Interviewer: The target is a globin from Blepharisma stoltei: MLYRYGNIEFWNHAIVILHEKLRSDPTLRHYFERRTPSEVQSINFAILKAGLGYADDNYEEVLKYAHQDRGITQDHMTRFITYLRQTLYEVGIEPEDINIIIGRISEYTPYIVDE

The starting binder is a nanobody, numbered sequentially: QVQLVESGGGLVQAGGSLRLSCTASGRTSSIRTMAWFRQAPGKEREFLATVHLVVDSTYYMDSVKGRFTISRDKGKNTVYLQMDSLKPEDTAVYYCTAIGPDPDDEKYWGQGTQVTVSS

Backbone model:
């Protein structure tokens, strides 16, 4: 098991990779390309924070307010999860830990998707 | 299938430097990440450093940060590990690894190259 899961530099490395995948998908690019690098990093870090189990306060409502009326579909969320899974694998996270992280994030889908 | 070949290991005095190379061949087009590990006798493999080949982002374990530098040759599937300020504790077999984007694919490992640091 890799000790680096709690290391901020490690997750900054992972976020750079995830951001490139998101910007390269024409379906998702619009949500990320017009934001500053800092804004995109904050969004991606907040999602990773949820996946690591650090989101203990009423985070569902926070996500709902942040994402409502943005036209986010199930297809968008599925694509995002696919890229996140790929990113976690590419940075060397063990498959079992990937499944835990993905499982946590996927539970927030109803609060993100408009449909 | 991907094959990884490490080279550049050897015997060096404490305080010295070595540069390791790892070249990937075969079905290399989907390789996304290459990394260095090491294993001293009787110990578990230890992650050292990684580079993502698409975005060029790097990450280092604290134990080698500032002494080791991972880099790549962009025109080839080759990564390097420049090791400076070597210590006897760095004595180990050094392994290169490669992985792609698909979690169902195997992680590839080289055969390793011995680094021995004498005091």
């Amino acid at each position: 098991m890799l000790y680096r899961y709690g290391n901020i530099e490690f997750w900054n490395h992972a976020i750079v990779i995830l951001h490139e995948k998101l910007r390269s998908d024409p379906t998702l690019r619009h949500y990320f390309e017009r934001r500053t690098p800092s804004e995109v990093q904050s969004i991606n870090f907040a999602i990773l924070k949820a996946g690591l189990g650090y989101a203990d306060d009423n985070y569902e409502e926070v996500l709902k307010y942040a994402h409502q009326d943005r036209g986010i579909t199930q297809d968008h969320m599925t694509r995002f999860i696919t890229y996140l899974r790929q990113t976690l694998y590419e940075v060397g996270i063990e498959p079992e830990d990937i499944n835990i992280i993905i499982g946590r994030i996927s539970e927030y889908t109803p609060y993100i998707v408009d449909e | 299938q991907v094959q990884l070949v490490e080279s550049g290991g050897g015997l060096v005095q404490a305080g010295g430097s070595l540069r390791l190379s790892c070249t990937a061949s075969g079905r290399t087009s989907s390789i996304r990440t290459m990394a260095w590990f090491r294993q001293a006798p009787g110990k578990e493999r230890e992650f050292l450093a990684t580079v993502h080949l698409v975005v060029d982002s790097t990450y280092y374990m604290d134990s080698v940060k500032g002494r080791f530098t991972i880099s790549r040759d962009k025109g080839k599937n080759t990564v390097y590990l420049q090791m400076d300020s070597l210590k006897p504790e760095d004595t180990a077999v050094y392994y290169c690894t490669a992985i792609g984007p698909d979690p169902d694919d195997e992680k590839y490992w080289g055969q390793g190259t011995q680094v021995t640091v004498s005091s």

Designer: All structures and changes in binding here are computed, reflecting how a structure prediction model rates each variant's interface, and none is measured.

Interviewer: What happens with asparagine in place of Thr33, in the binder's CDR1?

Designer: Predicted affinity decreases sharply. Thr33 hydrogen-bonds to the backbone of the target's Glu90, whereas the asparagine candidate has no reliable bound structure. Asparagine can also donate a hydrogen bond, but its polar group sits farther out and may miss that backbone.

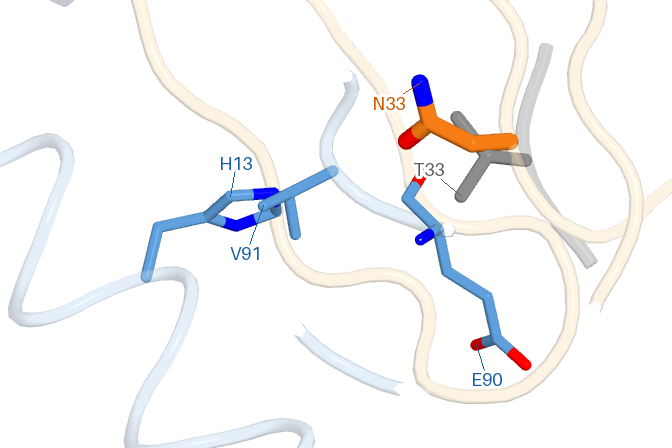
Asparagine (orange) in place of the binder's Thr33 (gray), with target residues His13, Glu90 and Val91 in blue. Here and below, any dashes link polar atoms that lie close in one sampled model; the description keeps to bonds found in a majority of the models.

Interviewer: How about lysine in place of Arg32 in CDR1, with arginine in place of Tyr59 in CDR2?

Designer: The calculation strongly disfavors the pair. In the baseline, Arg32 rests against the target's Glu90, while Tyr59 lies against the target's Arg4, Asn7, Glu9, Phe10 and His13. The candidate cannot be placed with confidence. Trading an aromatic ring for a positive charge near Arg4 could be costly, though the two mutations aren't separated.

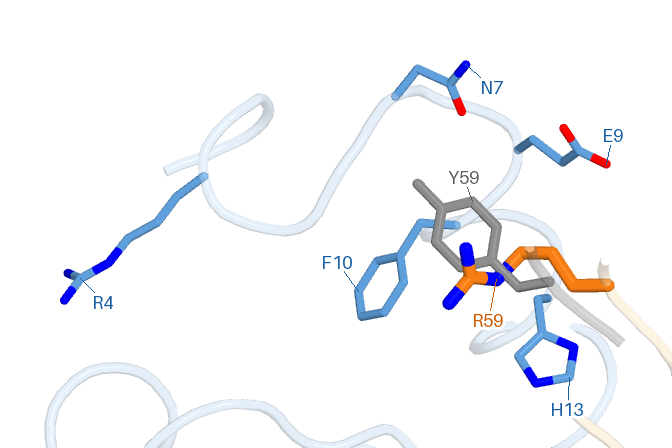
Arginine in place of the binder's Tyr59, with target residues Arg4, Asn7, Glu9, Phe10 and His13.

Interviewer: And tyrosine in place of the binder's Arg32, with glutamate in place of Ser57 in CDR2?

Designer: The predicted effect is strongly negative. Removing Arg32 might ease repulsion from the target's nearby Lys21, but Ser57 hydrogen-bonds to the target's His13 and touches Val16, where a longer, charged glutamate may fit badly. With no dependable model of the new complex, either mutation could be responsible.

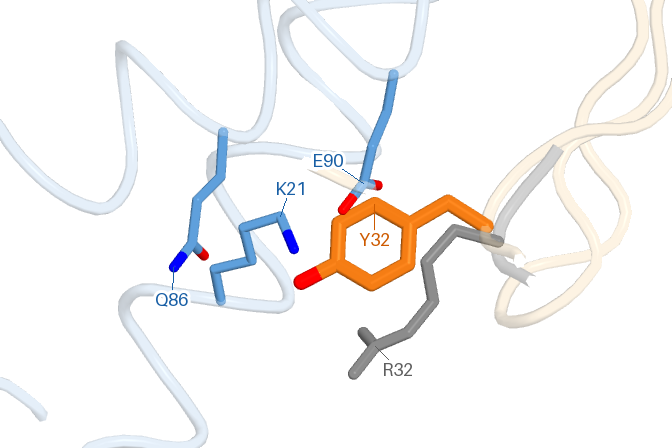
Tyrosine in place of the binder's Arg32, overlaid on the baseline's pose, with target residues Lys21, Gln86 and Glu90.

Interviewer: What does isoleucine in place of the binder's Thr33 do?

Designer: It brings a large decrease in predicted affinity, and the binding position becomes uncertain. Isoleucine branches like threonine but lacks the hydroxyl that bonds to the target's Glu90 backbone. Together with the asparagine result, this suggests that both small size and a well-placed donor matter.

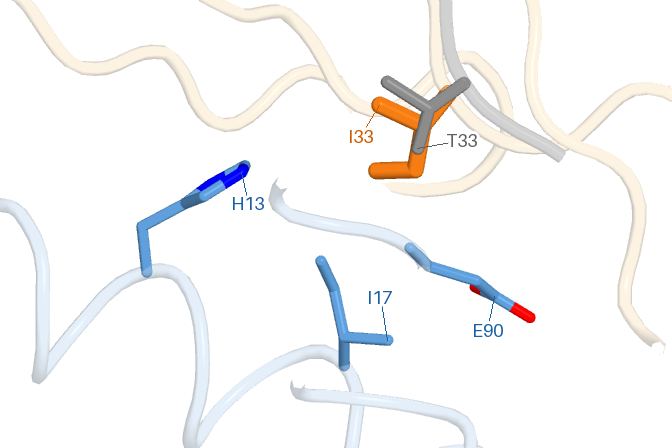
Isoleucine in place of the binder's Thr33, with target residues His13, Ile17 and Glu90.

Interviewer: In CDR3, what about serine in place of Asp105?

Designer: Predicted affinity is essentially unchanged, so the baseline keeps aspartate. Both residues hydrogen-bond to the target's Tyr89 through their own backbone, which probably explains why swapping the side chain matters little.

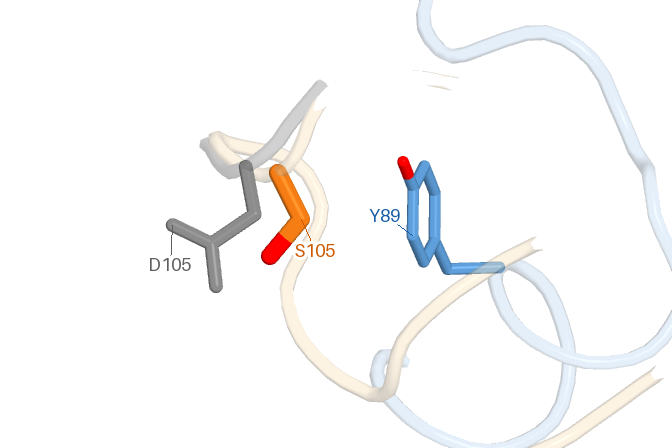
Serine in place of the binder's Asp105, with the target's Tyr89.

Interviewer: Suppose the binder has phenylalanine in place of both Arg32 and CDR3's Ile99?

Designer: That candidate is heavily disfavored by the calculation. Ile99 sits against the target's Tyr89 and Glu90, and with the two new rings no convincing complex emerges. Crowding around Glu90, which both original residues touch, is possible, but neither mutation can be singled out.

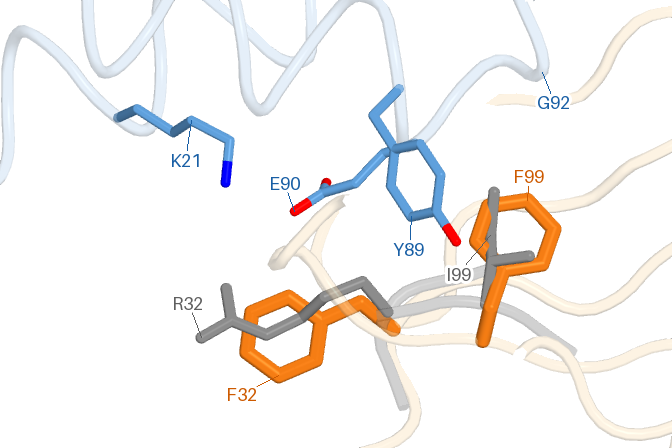
Phenylalanine in place of the binder's Arg32 and Ile99, with target residues Lys21, Tyr89, Glu90 and Gly92.

Interviewer: How does asparagine in place of the binder's Tyr59 fare?

Designer: Predicted affinity decreases steeply. Tyrosine covers the target's patch from Arg4 to His13 and hydrogen-bonds to Asn7 there. The candidate's contacts are too uncertain to read, but a small amide presumably cannot replace the ring's broad packing surface.

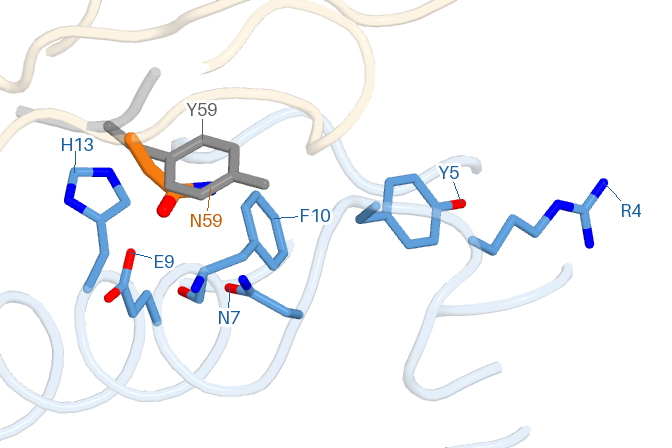
Asparagine in place of the binder's Tyr59, with target residues including Arg4, Asn7, Phe10 and His13.

Interviewer: And phenylalanine in place of that same Tyr59?

Designer: Predicted affinity increases, and this candidate becomes the baseline. Phe59 loses the hydrogen bond to the target's Asn7 but still lies against Arg4, Asn7, Glu9, Phe10 and His13. The ring therefore seems to be the useful part, and the hydroxyl may not repay the cost of shedding its water. A close approach of like charges, between the binder's Asp62 and the target's Glu9, also disappears.

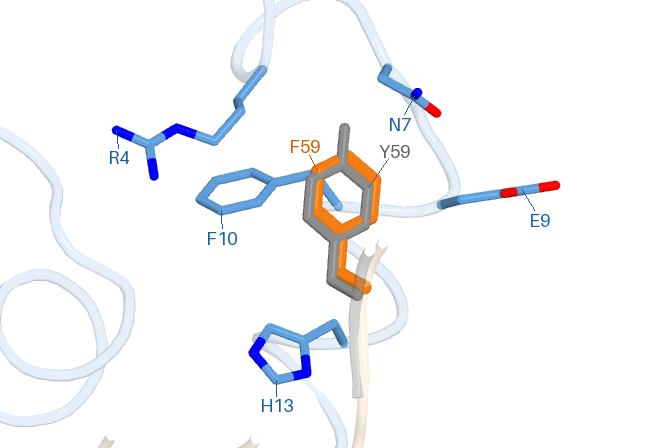
Phenylalanine in place of the binder's Tyr59, with target residues Arg4, Asn7, Glu9, Phe10 and His13.

Interviewer: What comes of glycine in place of Glu106, in CDR3?

Designer: The predicted effect is positive, so Gly106 joins Phe59 in the baseline. Glutamate only grazes the target's Tyr89, whereas glycine makes a backbone hydrogen bond to it, and the one from the binder's Asp105 is lost. Glycine allows backbone angles that other residues resist, which may let the loop settle more comfortably.

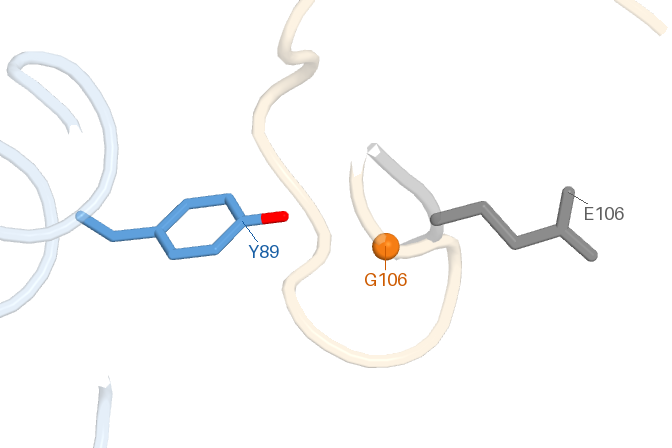
Glycine in place of the binder's Glu106, with the target's Tyr89.

Interviewer: In the same loop, what about tyrosine in place of Ile99, plus asparagine in place of Asp102?

Designer: The calculation favors this candidate, and both mutations carry forward. In the preceding baseline, Ile99 leans only on the target's Tyr89. Tyr99 also packs against Glu90 and hydrogen-bonds to the target's backbone at Glu90 and Gly92. The binder's Pro101 gains contact with the target's Gln86 and Glu90, and its Lys107 with Tyr89. Position 102 hardly meets Tyr89 either way, so the contacts point to tyrosine, although the pair alone cannot establish that.

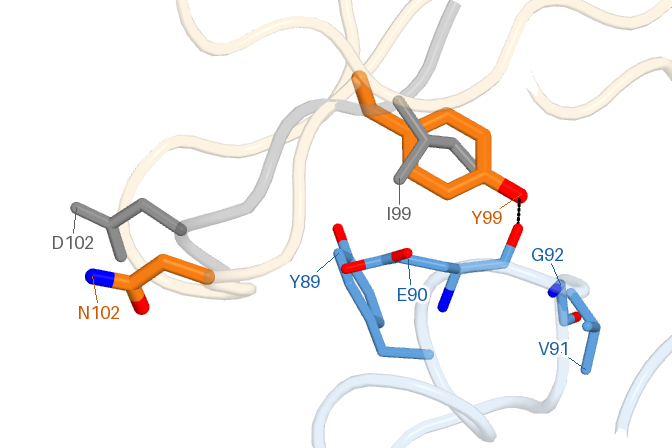
Tyrosine in place of the binder's Ile99 and asparagine in place of its Asp102, with target residues Tyr89 through Gly92.

Interviewer: What if the binder takes threonine in place of Ser57 and leucine in place of Gly106?

Designer: There is a large decrease in predicted affinity. Thr57 keeps the hydrogen bond to the target's His13 and adds packing against Val16 and Ile17, while the binder's Asp62 gains a hydrogen bond to the target's Tyr3. Gly106 only brushes the target's Tyr89 in this baseline, and leucine makes no consistent contact. These contacts don't explain the drop; lost loop flexibility is one possibility.

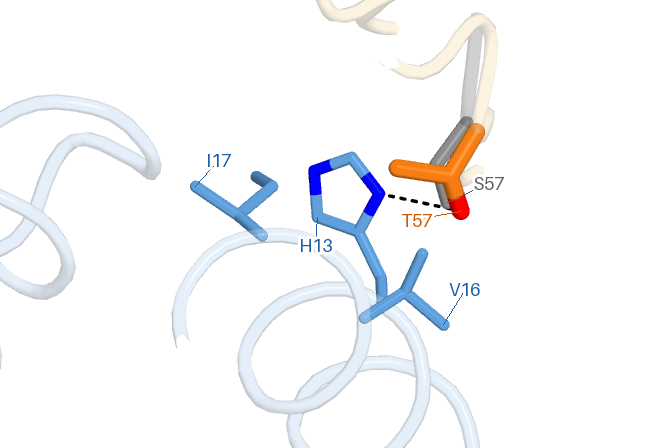
Threonine in place of the binder's Ser57, with target residues His13, Val16 and Ile17.

Interviewer: How about valine in place of the binder's Tyr99?

Designer: The predicted effect is negative. Valine still touches the target's Tyr89 and Glu90, but its side chain cannot hydrogen-bond to their stretch of backbone, and the binder's Lys107 leaves Tyr89. Since the binder retains Asn102, this supports a contribution from tyrosine itself.

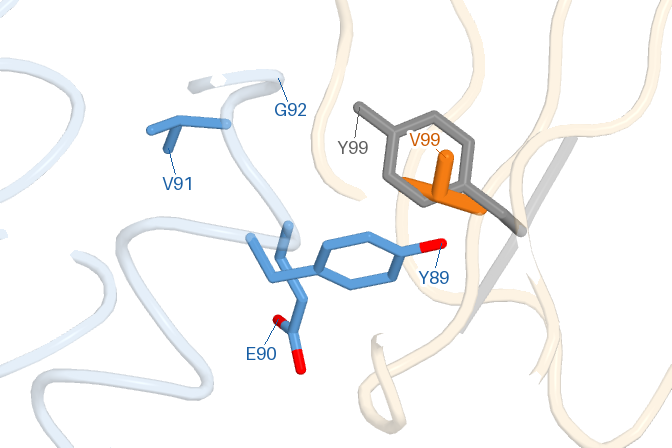
Valine in place of the binder's Tyr99, with target residues Tyr89 through Gly92.

Interviewer: And arginine in place of Ser57, in CDR2?

Designer: It is strongly disfavored by the calculation. Arginine touches the target's Val16 but gives up serine's hydrogen bond and packing with His13. The binder's Thr50, Phe59 and Tyr99 also lose contacts with the target's His13, Asn7 and Gly92, respectively, suggesting that the long side chain shifts the interface. The binder's Arg32 gains salt bridges to the target's Glu20 and Glu90 while nearing the positive Lys21, apparently too little compensation.

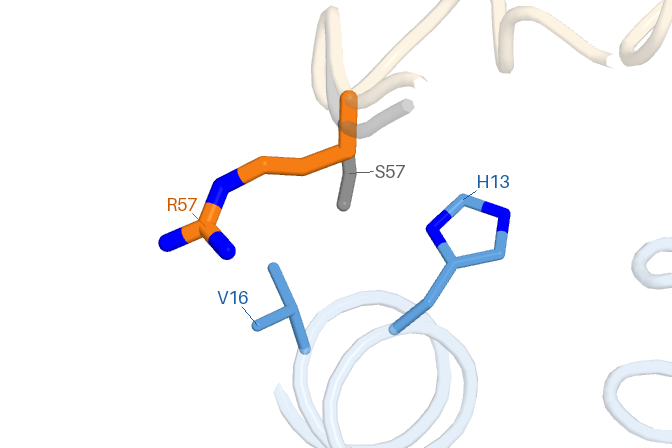
Arginine in place of the binder's Ser57, with target residues His13 and Val16.

Interviewer: What does tyrosine in place of Gly100 do in CDR3?

Designer: Predicted affinity decreases greatly. Neither residue has much contact with the target, but the neighboring Tyr99 loses its packing against the target's Tyr89 and its bond to the Glu90 backbone, now resting against Gly92. The salt bridge from the binder's framework Lys65 to the target's Glu9 also goes. The added bulk may reshape the loop.

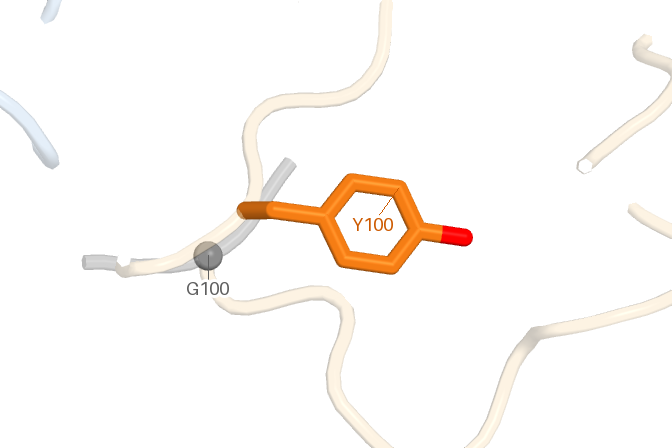
Tyrosine in place of the binder's Gly100, with no target residue near enough to be drawn.

Interviewer: What about leucine in place of the binder's Tyr99?

Designer: The calculation disfavors it. Leucine keeps only the packing against the target's Tyr89, and the supporting contacts from the binder's Pro101 and Lys107 fall away. As with valine, hydrophobic bulk seems an incomplete substitute for tyrosine's reach and hydroxyl.

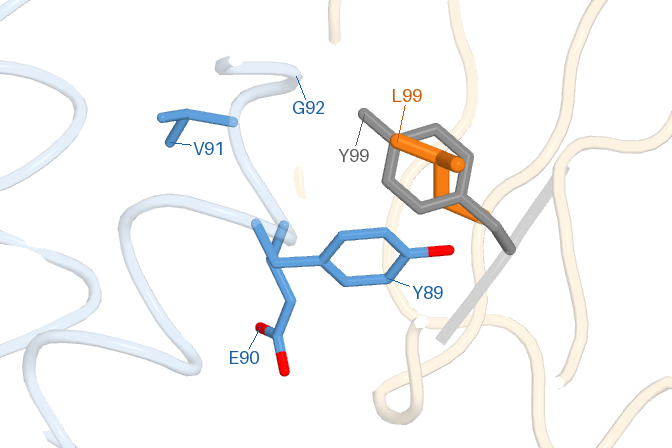
Leucine in place of the binder's Tyr99, with target residues Tyr89 through Gly92.

Interviewer: How does tyrosine in place of His52, in CDR2, turn out?

Designer: The predicted effect is large and negative. His52 fits against the target's Ile17 and Glu90 and hydrogen-bonds to the latter, spanning two helical segments. With tyrosine, the model finds no trustworthy arrangement, perhaps because the longer side chain overfills that space.

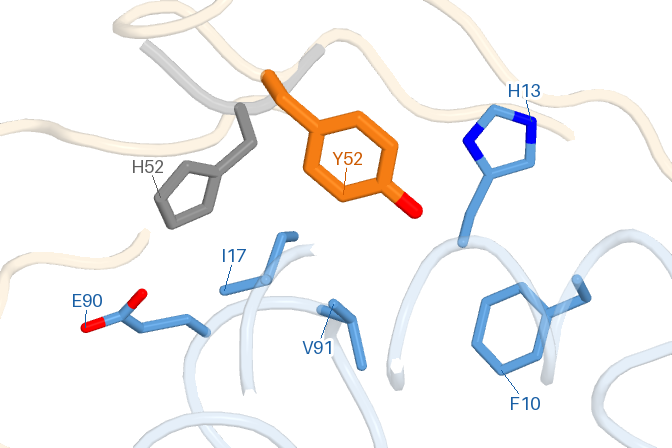
Tyrosine in place of the binder's His52, with target residues including His13, Ile17 and Glu90.

Interviewer: And tyrosine in place of Val55, in that same loop?

Designer: Predicted affinity decreases sharply here too. Valine nestles against Val16, Ile17 and Glu20 on a target helix. The candidate's placement is unresolved, so I can only infer that a large ring fits this surface less well than a compact hydrophobic group.

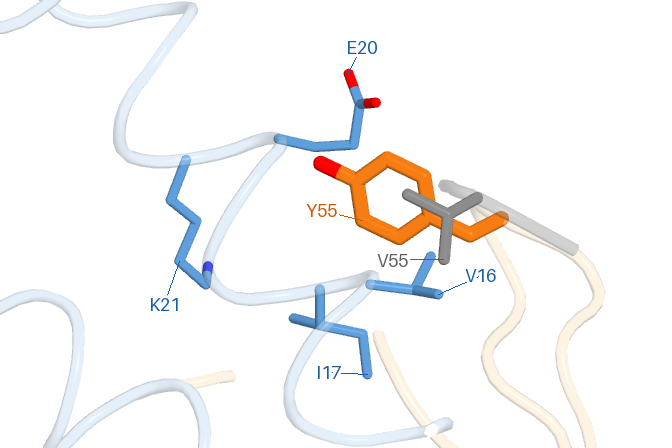
Tyrosine in place of the binder's Val55, with target residues Val16, Ile17, Glu20 and Lys21.

Interviewer: What happens with serine in place of Thr50 in CDR2 and isoleucine in place of Gly100 in CDR3?

Designer: The calculation heavily disfavors them and yields no credible complex. In the baseline, Thr50 presses against the target's His13, and Gly100 skims its Tyr89 and Glu90. Serine removes a methyl group, while isoleucine may distort CDR3, as tyrosine seems to there. Either could contribute.

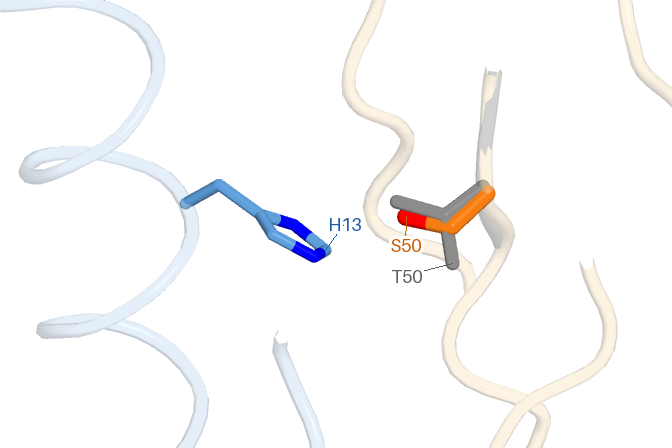
Serine in place of the binder's Thr50, overlaid on the baseline's pose, with the target's His13.

Interviewer: How about glutamate in place of both Asn102 and Gly106 in CDR3?

Designer: The predicted effect is strongly negative. Position 102 stays at the fringe of the target's Tyr89, while position 106 loses its faint contact there. The binder's Tyr99 gains packing against the target's Gly92 but loses its bond to the Glu90 backbone. Extra negative charge or reduced flexibility may displace the loop, though the mutations' shares are unknown.

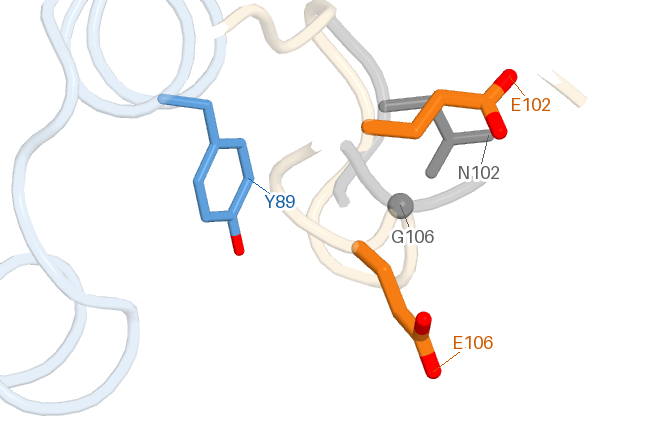
Glutamate in place of the binder's Asn102 and Gly106, with the target's Tyr89.

Interviewer: Which candidate is best overall?

Designer: The one with phenylalanine in place of Tyr59, tyrosine in place of Ile99, asparagine in place of Asp102 and glycine in place of Glu106. Its predicted affinity is far above the starting binder's, and its interface is modelled with confidence.

Its sequence is: QVQLVESGGGLVQAGGSLRLSCTASGRTSSIRTMAWFRQAPGKEREFLATVHLVVDSTFYMDSVKGRFTISRDKGKNTVYLQMDSLKPEDTAVYYCTAYGPNPDDGKYWGQGTQVTVSS

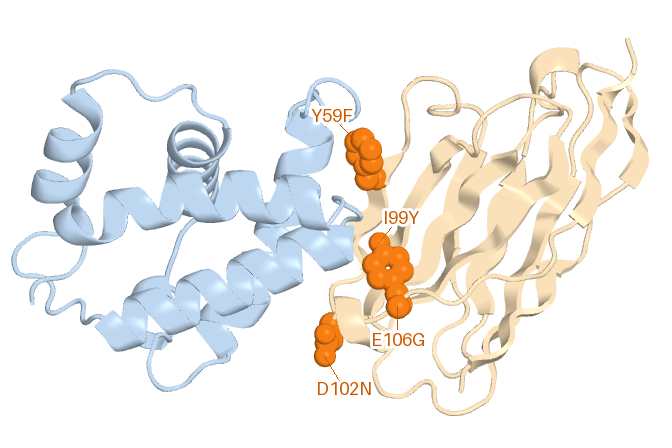
The whole final complex, with the target pale blue, the binder pale orange and the side chains that differ from the start as orange spheres.

Interviewer: So what does this target want from a binder?

Designer: The predictions favor a close fit to two patches. Against the target's stretch from Asn7 to Glu20, the binder does best with an aromatic ring at 59, preferably phenylalanine, and with compact residues nearby: Thr50 and a hydrogen-bonding Ser57 at the target's His13, and a hydrophobic Val55 farther along the helix. The binder's Lys65 supplies a positive partner for the target's Glu9.

Around the target's Tyr89 to Gly92, they favor well-placed hydrogen bonds from the binder's Thr33, His52 and Tyr99, supported by packing from its Arg32, Pro101, Pro103 and Lys107. Glycine is preferred at 100 and 106, probably for the shape it allows CDR3.

They disfavor larger side chains at binder positions 33, 52, 55, 57 and 100, loss of the ring at 59, and valine or leucine at 99. Extra packing or new salt bridges do not by themselves ensure higher predicted affinity.